The target is bacterial translation initiation factor IF-3, or possibly one domain of it. The binding site spans strands, neighbouring loops and a helix rich in lysine and arginine.

Target sequence: MAVNEEIKAKKVRLIDAQGKQMGIFTREKALEIAQNEGLDLVEVAPQANPPVCRILDYGKFKYQLEKKRKKTRKKHASNTLKEIRLSYQIGDHDLQIKVRKVQQFLKEGHRVKLSIRFRGRENIYQEEGKHLLEKVVKEVEDIGKAEAAPSVSGRKMEQYLIPK

Starting nanobody: QVQLQESGGGLVQAGGSLRLSCTYSGQGAVVYFLGWFRQAPGKERETVATIFDIDDVTQYADAVKGRFTISRDNAKDTVYLEMNSLKPEDTAVYYCASTYLDSRGKQKGNWGQGTQVTVSS

Here is the predicted structure of the unmutated complex.
């Protein structure tokens, strides 16, 4: 990000510290205005013609950007993919523990992958696996929805849920 | 890298209204400047309205003050341009622009593809 003397454009569109559009100035005049206020000239839109520059406290601006970066990282982390593994033979108590975890992840904004692994003759139990996934989807339907029907690949059946 | 997608352009009678939308998305990007620019046939691209996402400071070109409003919805990663009391002189391709820090903290700037606004007399 070009600041003060680093700005190379001959002319800039200038915005003052309060957000007033000042018009088009030479770089040198814009720098003088910023210096007279004890602030910095920051090139905030280099892609514009002329580039848009704003008069501001660069230290404070960097702090605000880092604060927003932390919020963006938190938002990104909460939208990650979580996996919940189920046994097609799962008992009701253990199923409800899994359902509560699915609900928690959906409320936090995560995409949830439900997966069932089969042993031995996995294809024999596919209908039982489908019924289990349908039950989970129904129990969370107020806060989440399936992206698609369950898919089967080898020994695994999978279904993805997203927050409503 | 931030992706910009504009919508809401079209044909409208003088005195009418339009709302433009621009959705911005990109993993790890910190968007801090958003703007609407326009280019009429045979003219240079000009600033219409800008907003600083950090402090909600807005700026407008003189030609649109009092008629146009820029706003944003961070929950939807969308910036809007409400255009009221439209005039034939407002006919142009309207472009969304963003300035952001990428995941490595490097400043980048980009443009959308543009959306046509035509104001008939």
């Amino acid at each position: 990000m070009a600041v003060n003397e680093e700005i190379k454009a001959k002319k800039v569109r200038l915005i003052d510290a309060q957000g007033k559009q000042m018009g088009i100035f030479t770089r040198e005049k814009a720098l003088e205005i910023a210096q007279n206020e004890g602030l910095d000239l920051v090139e905030v839109a280099p892609q514009a013609n002329p580039p848009v520059c704003r008069i501001l406290d660069y230290g404070k601006f960097k702090y605000q950007l880092e604060k927003k970066r932390k919020k963006t990282r938190k938002k990104h982390a909460s939208n990650t993919l979580k996996e919940i593994r189920l046994s097609y033979q799962i008992g009701d108590h253990d199923l409800q523990i899994k359902v509560r975890k699915v609900q928690q992840f959906l409320k936090e904004g995560h995409r949830v992958k439900l997966s069932i692994r089969f042993r031995g003759r996995e294809n024999i139990y596919q209908e039982e696996g489908k019924h289990l996934l349908e039950k989970v989807v129904k129990e969370v339907e107020d806060i989440g929805k399936a992206e698609a029907a369950p898919s089967v690949s080898g020994r695994k059946m999978e279904q993805y849920l997203i927050p409503k | 890298q931030v992706q910009l997608q504009e919508s809401g352009g079209g044909l409208v009678q003088a005195g009418g209204s339009l709302r433009l939308s621009c959705t911005y998305s990109g993993q790890g990007a910190v968007v801090y400047f958003l703007g609407w620019f326009r280019q009429a046939p045979g003219k240079e691209r000009e600033t219409v309205a800008t907003i600083f996402d950090i402090d909600d400071v807005t700026q407008y070109a003189d030609a649109v003050k009092g008629r146009f409003t820029i706003s944003r919805d961070n929950a939807k990663d969308t910036v809007y341009l409400e255009m009221n009391s439209l005039k034939p002189e407002d006919t142009a391709v309207y472009y969304c622009a963003s300035t952001y820090l990428d995941s490595r903290g490097k400043q980048k700037g980009n443009w959308g593809q543009g959306t046509q606004v035509t104001v008939s007399s």

Every structure and binding outcome here is a computer prediction, not a measurement. Numbering runs sequentially along each chain. Each trial makes swaps in the template, the best nanobody so far.

## Trial 1: Y32N

In CDR1, Y32 rests against target V44, F61 and L65. Is Y32N an improvement over the template?

No, it's a predicted step backward. Asparagine only grazes those residues and is probably too small and polar for this hydrophobic patch.

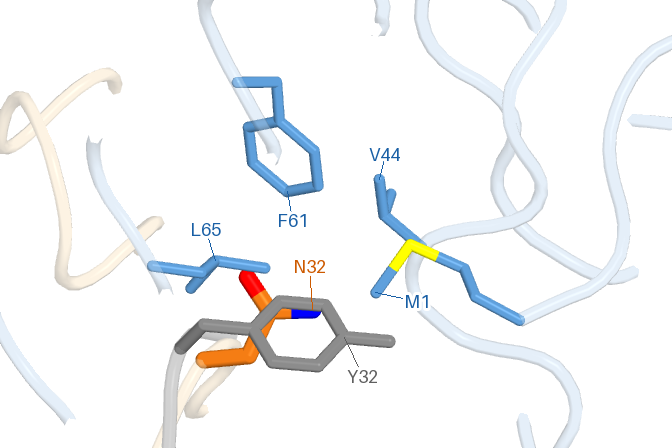
Y32N beside target M1, V44, F61 and L65, with the old side chain gray, the new orange and the target blue. Throughout, dashed lines are the polar contacts of just the one model drawn; the description keeps to bonds found in a majority of the models.

## Trial 2: S98N, N110D

In CDR3, the backbone of S98 hydrogen-bonds to target Q47, which N110 brushes. How's binding affected by S98N with N110D?

Very negatively, in the prediction. The variant cannot be placed reliably on the target, so contacts offer no explanation.

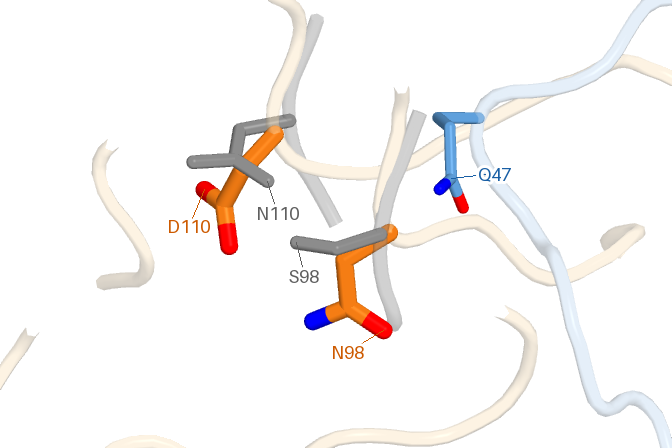
S98N and N110D near target Q47, overlaid on the template's pose.

## Trial 3: F33V, V57D

CDR1's F33 contacts target V44, A45 and V52, while CDR2's V57 meets target G19 and R54. True or false: F33V with V57D makes a weaker binder?

True, it is predicted to be far weaker. D57 forms a salt bridge with target R54, but V33 hardly reaches target V44. Lost hydrophobic packing may outweigh the new charge pair.

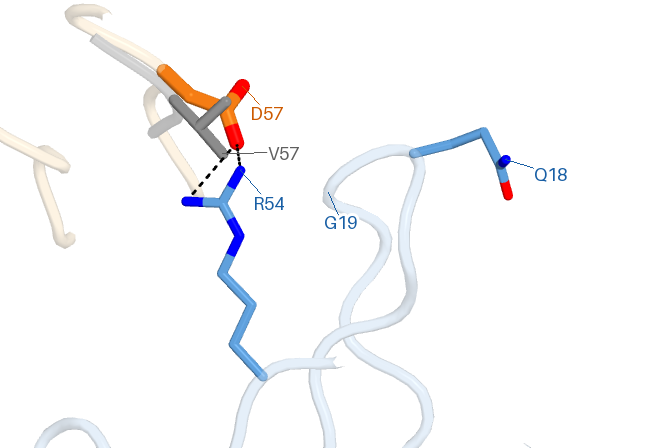
V57D beside target Q18, G19 and R54.

## Trial 4: T99G, D102E

CDR3's T99 lies against target V44, hydrogen-bonding to its backbone and to target Q47. Binder D102 skims target R69. Does T99G with D102E push affinity up or down?

Down, as modelled. Glycine loses threonine's packing and bonds, a plausible cause, while E102 remains peripheral.

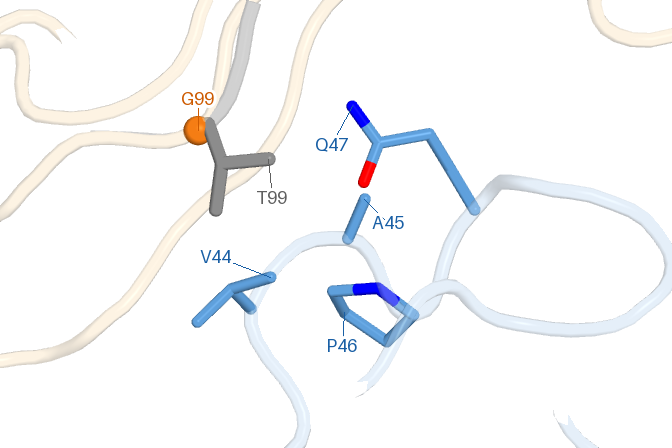
T99G beside target V44, A45, P46 and Q47.

## Trial 5: N110V

CDR3's N110 has only glancing contact with target Q47. Would you call N110V a gain or a loss?

Seemingly neither; the prediction is a wash. Valine stays equally marginal, which may explain the tolerance.

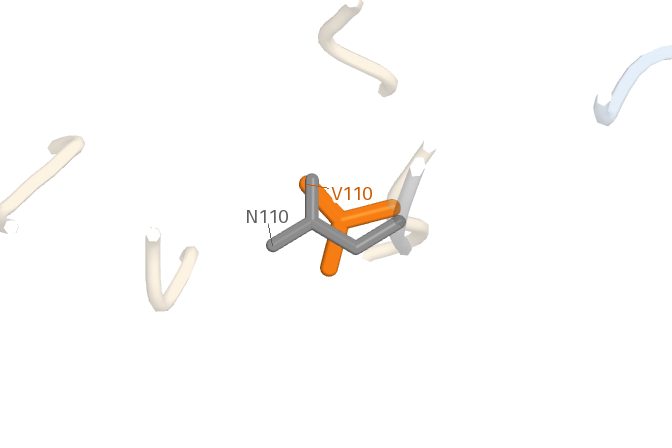
N110V, with no target residue close enough to draw.

## Trial 6: S98A, N110T

Binder S98 bonds to target Q47 through its backbone, with N110 at the fringe. Would S98A with N110T be a step backward?

No, predicted binding stands still. Alanine keeps the bond, which needs no serine hydroxyl, and T110 hardly engages. The template stays unchanged.

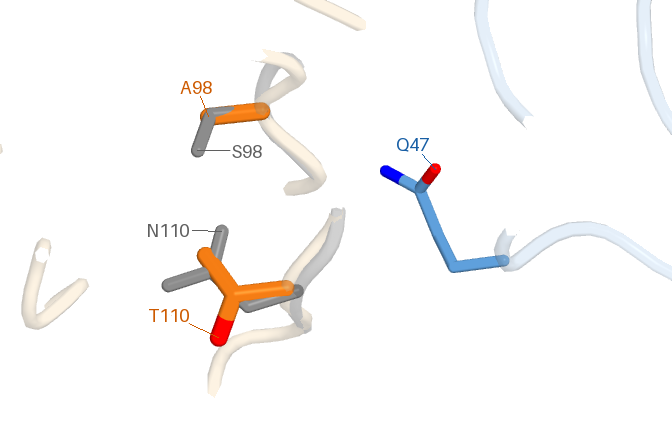
S98A and N110T near target Q47, with the old binder overlaid on the new pose.

## Trial 7: F52M, T99L

CDR2's F52 sits against target I15, V44 and R54, and binder T99 bonds to target V44 and Q47. Is F52M with T99L an improvement?

No, computed binding declines. Methionine keeps target V44 but trades I15 and R54 for F61, and leucine loses threonine's hydrogen bonds. Either could be responsible.

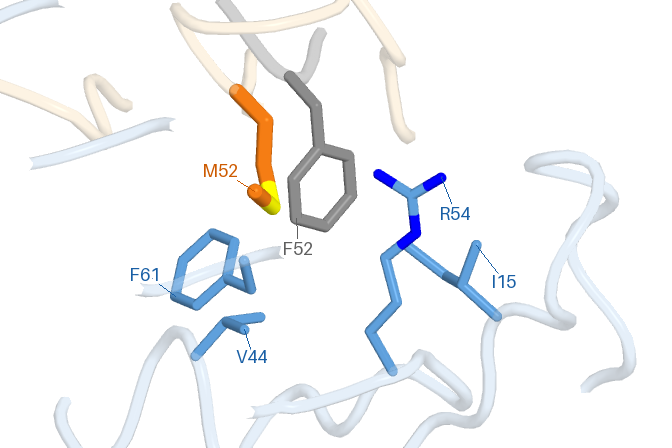
F52M among target I15, V44, R54 and F61.

## Trial 8: F52E, L101E

Binder F52 covers the target's strands, and CDR3's L101 leans on target L65. How's binding affected by F52E with L101E?

Negatively, the prediction says. The glutamates form salt bridges with target R54 and R69 respectively, apparently too little to repay the lost hydrophobic contact.

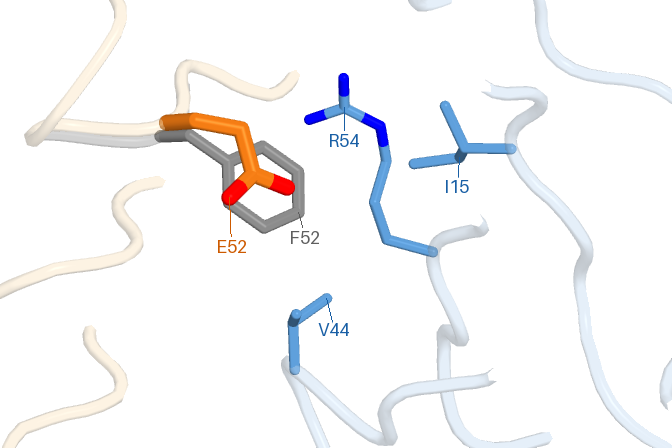
F52E beside target I15, V44 and R54.

## Trial 9: F33M, T99A

Binder F33 and T99 both press against target V44, among other contacts. True or false: F33M with T99A weakens binding?

False; predicted binding barely shifts, so the template stays. Methionine retains target A45. Alanine loses threonine's bonds, but binder Y32 gains one to target V44's backbone. That bond also appears with T99G, so it alone cannot explain the tolerance.

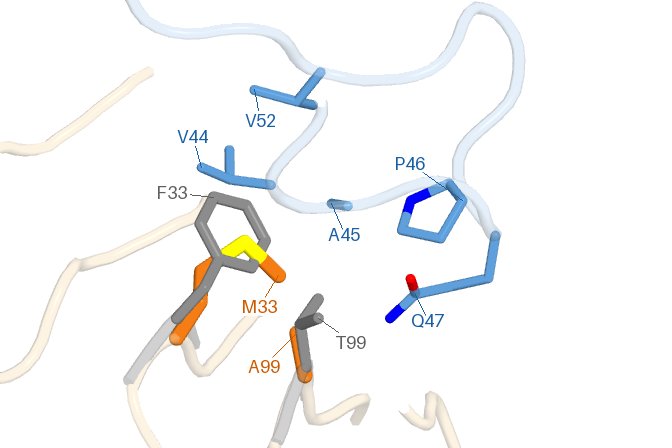
F33M and T99A near target V44, A45, Q47 and V52.

## Trial 10: F52Y

F52Y adds a hydroxyl to the binder ring lying on target I15, V44 and R54. In your opinion, does affinity go up or down?

Down, as computed. Tyrosine keeps those partners, but binder F33 loses target V52 and binder V57 loses target G19. Accommodating the hydroxyl may disturb nearby packing.

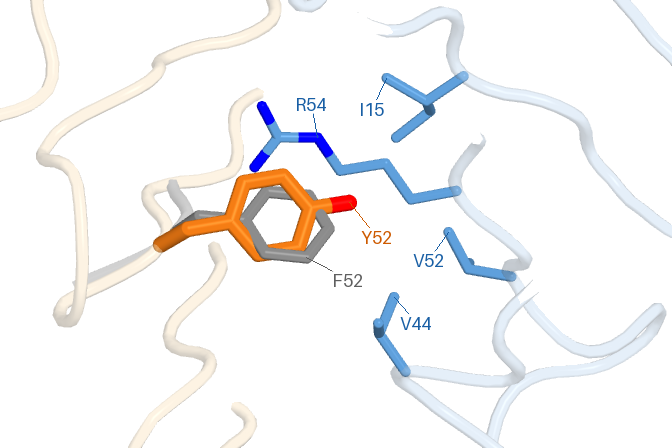
F52Y among target I15, V44, V52 and R54.

## Trial 11: G28D, S103R

CDR1's G28 and CDR3's S103 both graze target R69. Is G28D with S103R a gain or a loss, in your view?

A predicted gain, and both swaps join the template. D28 makes a backbone hydrogen bond with target R69, while R103 stays peripheral. Binder Y32 also bonds to target V44's backbone. An acid plausibly suits the basic helix, though neither swap is tested alone.

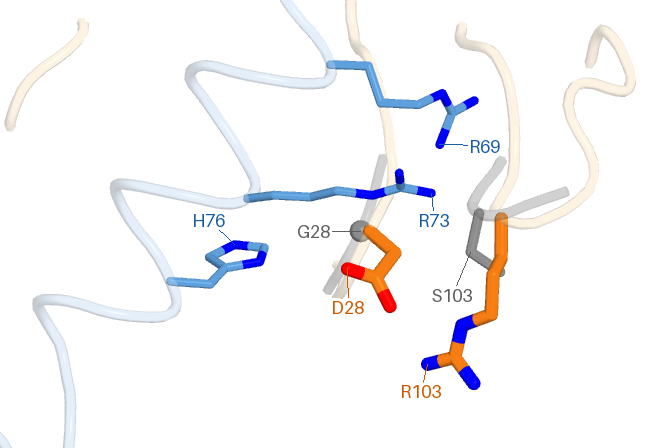
G28D and S103R near target R69, R73 and H76.

## Trial 12: V57S

CDR2's V57 rests on target G19 and R54. Would V57S be a step backward?

No, it's a predicted step forward, and the template takes it. Serine stays against target G19 and hydrogen-bonds to R54, suggesting that a small hydroxyl suits the arginine's polar end.

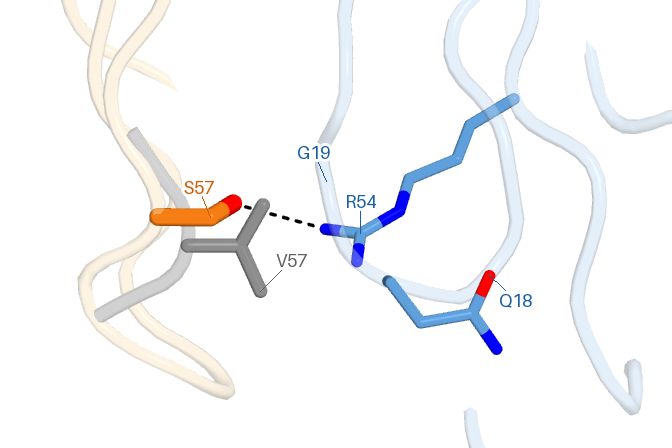
V57S beside target Q18, G19 and R54.

## Trial 13: F52I, S98A

Binder F52 still spans target I15, V44 and R54, and binder S98 bonds to target Q47. Is F52I with S98A an improvement?

No, it's a large predicted setback. A98 keeps the backbone bond, but I52 retains only target R54. Since S98A was tolerated earlier, the missing ring is the likelier cause.

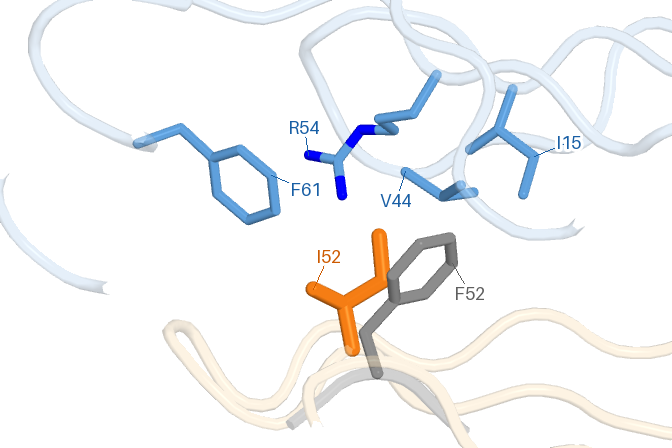
F52I among target I15, V44, R54 and F61.

## Trial 14: D53Y

CDR2's D53 lies against target K68 and forms a salt bridge with it. How's binding affected by D53Y?

Negatively, as modelled. Tyrosine keeps the contact but loses the bridge, suggesting that charge matters here.

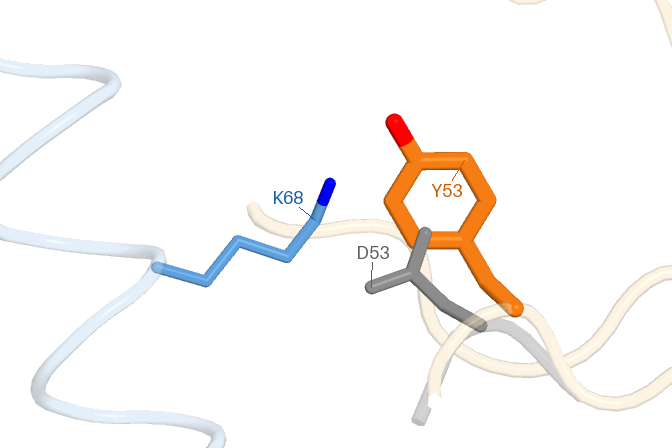
D53Y beside target K68.

## Trial 15: D102Y, N110Y

CDR3's D102 now has a backbone hydrogen bond with target R69, while binder N110 skims target Q47. True or false: D102Y with N110Y weakens binding?

True, predicted binding falls sharply. Both contacts persist, but binder D28 and Y32 lose their hydrogen bonds to target R69 and V44. Added bulk or lost negative charge may be responsible.

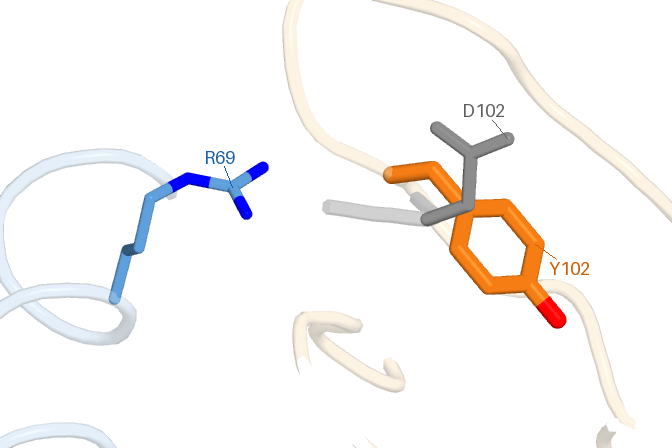
D102Y beside target R69.

## Trial 16: A97T, G105N

In CDR3, A97 just reaches target Q47, and G105 just reaches target R69. Does A97T with G105N push affinity up or down?

Up, in the prediction, and both enter the template. T97 hydrogen-bonds to target Q47 and N105 to target R69. These larger polar side chains probably close small gaps, though their separate contributions are unknown.

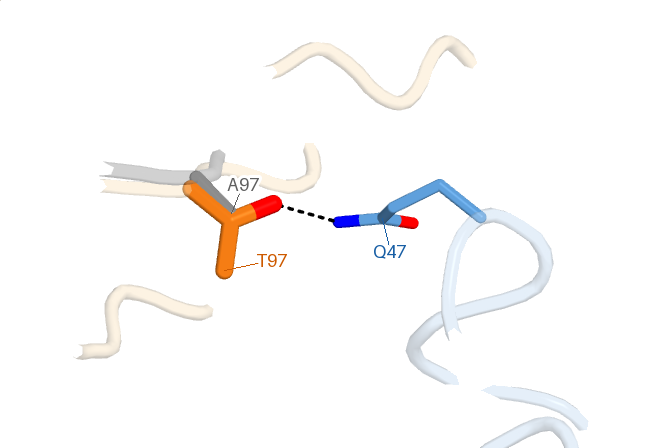
A97T beside target Q47.

## Trial 17: I54L, S57A

In CDR2, I54 contacts target F61 and Q64, and S57 bonds to target R54. Would you judge I54L with S57A a gain or a loss?

Seemingly neither, as computed, so the template stays. Leucine adds contact with target L65 while alanine gives up the hydrogen bond, and the effects may cancel.

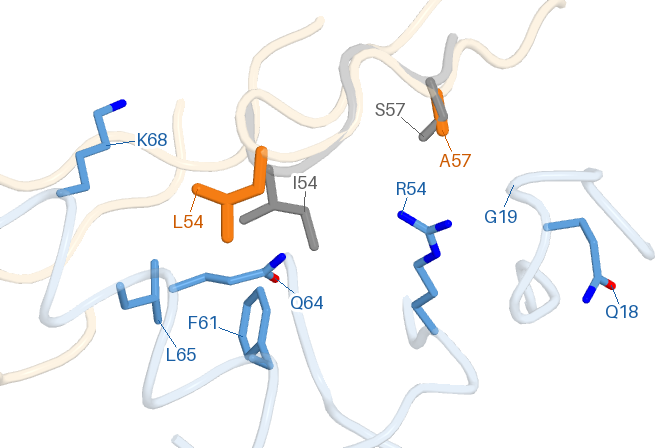
I54L and S57A near target G19, R54, F61, Q64 and L65.

## What this target wants

The best design carries G28D, V57S, A97T, S103R and G105N, and is predicted to bind far better than the starting nanobody.

Final sequence: QVQLQESGGGLVQAGGSLRLSCTYSGQDAVVYFLGWFRQAPGKERETVATIFDIDDSTQYADAVKGRFTISRDNAKDTVYLEMNSLKPEDTAVYYCTSTYLDRRNKQKGNWGQGTQVTVSS

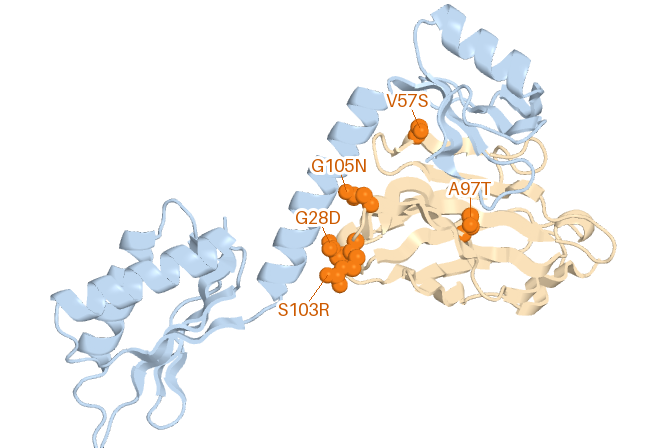
The final complex, with the target pale blue, the binder pale orange and changed side chains as orange spheres.

The predictions favor an aromatic core: binder Y32 against target V44, F61 and L65, and binder F52 across target I15, V44 and R54. Along the basic helix they favor acids, with binder D53 pairing with target K68 and, in the final design, binder D28 with target R69 and R73. Modest polar side chains suit the surroundings: binder S57, T97 and N105 bond to target R54, Q47 and R69 respectively.

The predictions argue against replacing binder F52, even with tyrosine, putting asparagine at 32, removing the charge at 53, or trading hydrophobic packing for salt bridges. Binder positions 98 and 110 tolerate small neutral swaps, but the pairs S98N with N110D and D102Y with N110Y are expected to be very costly.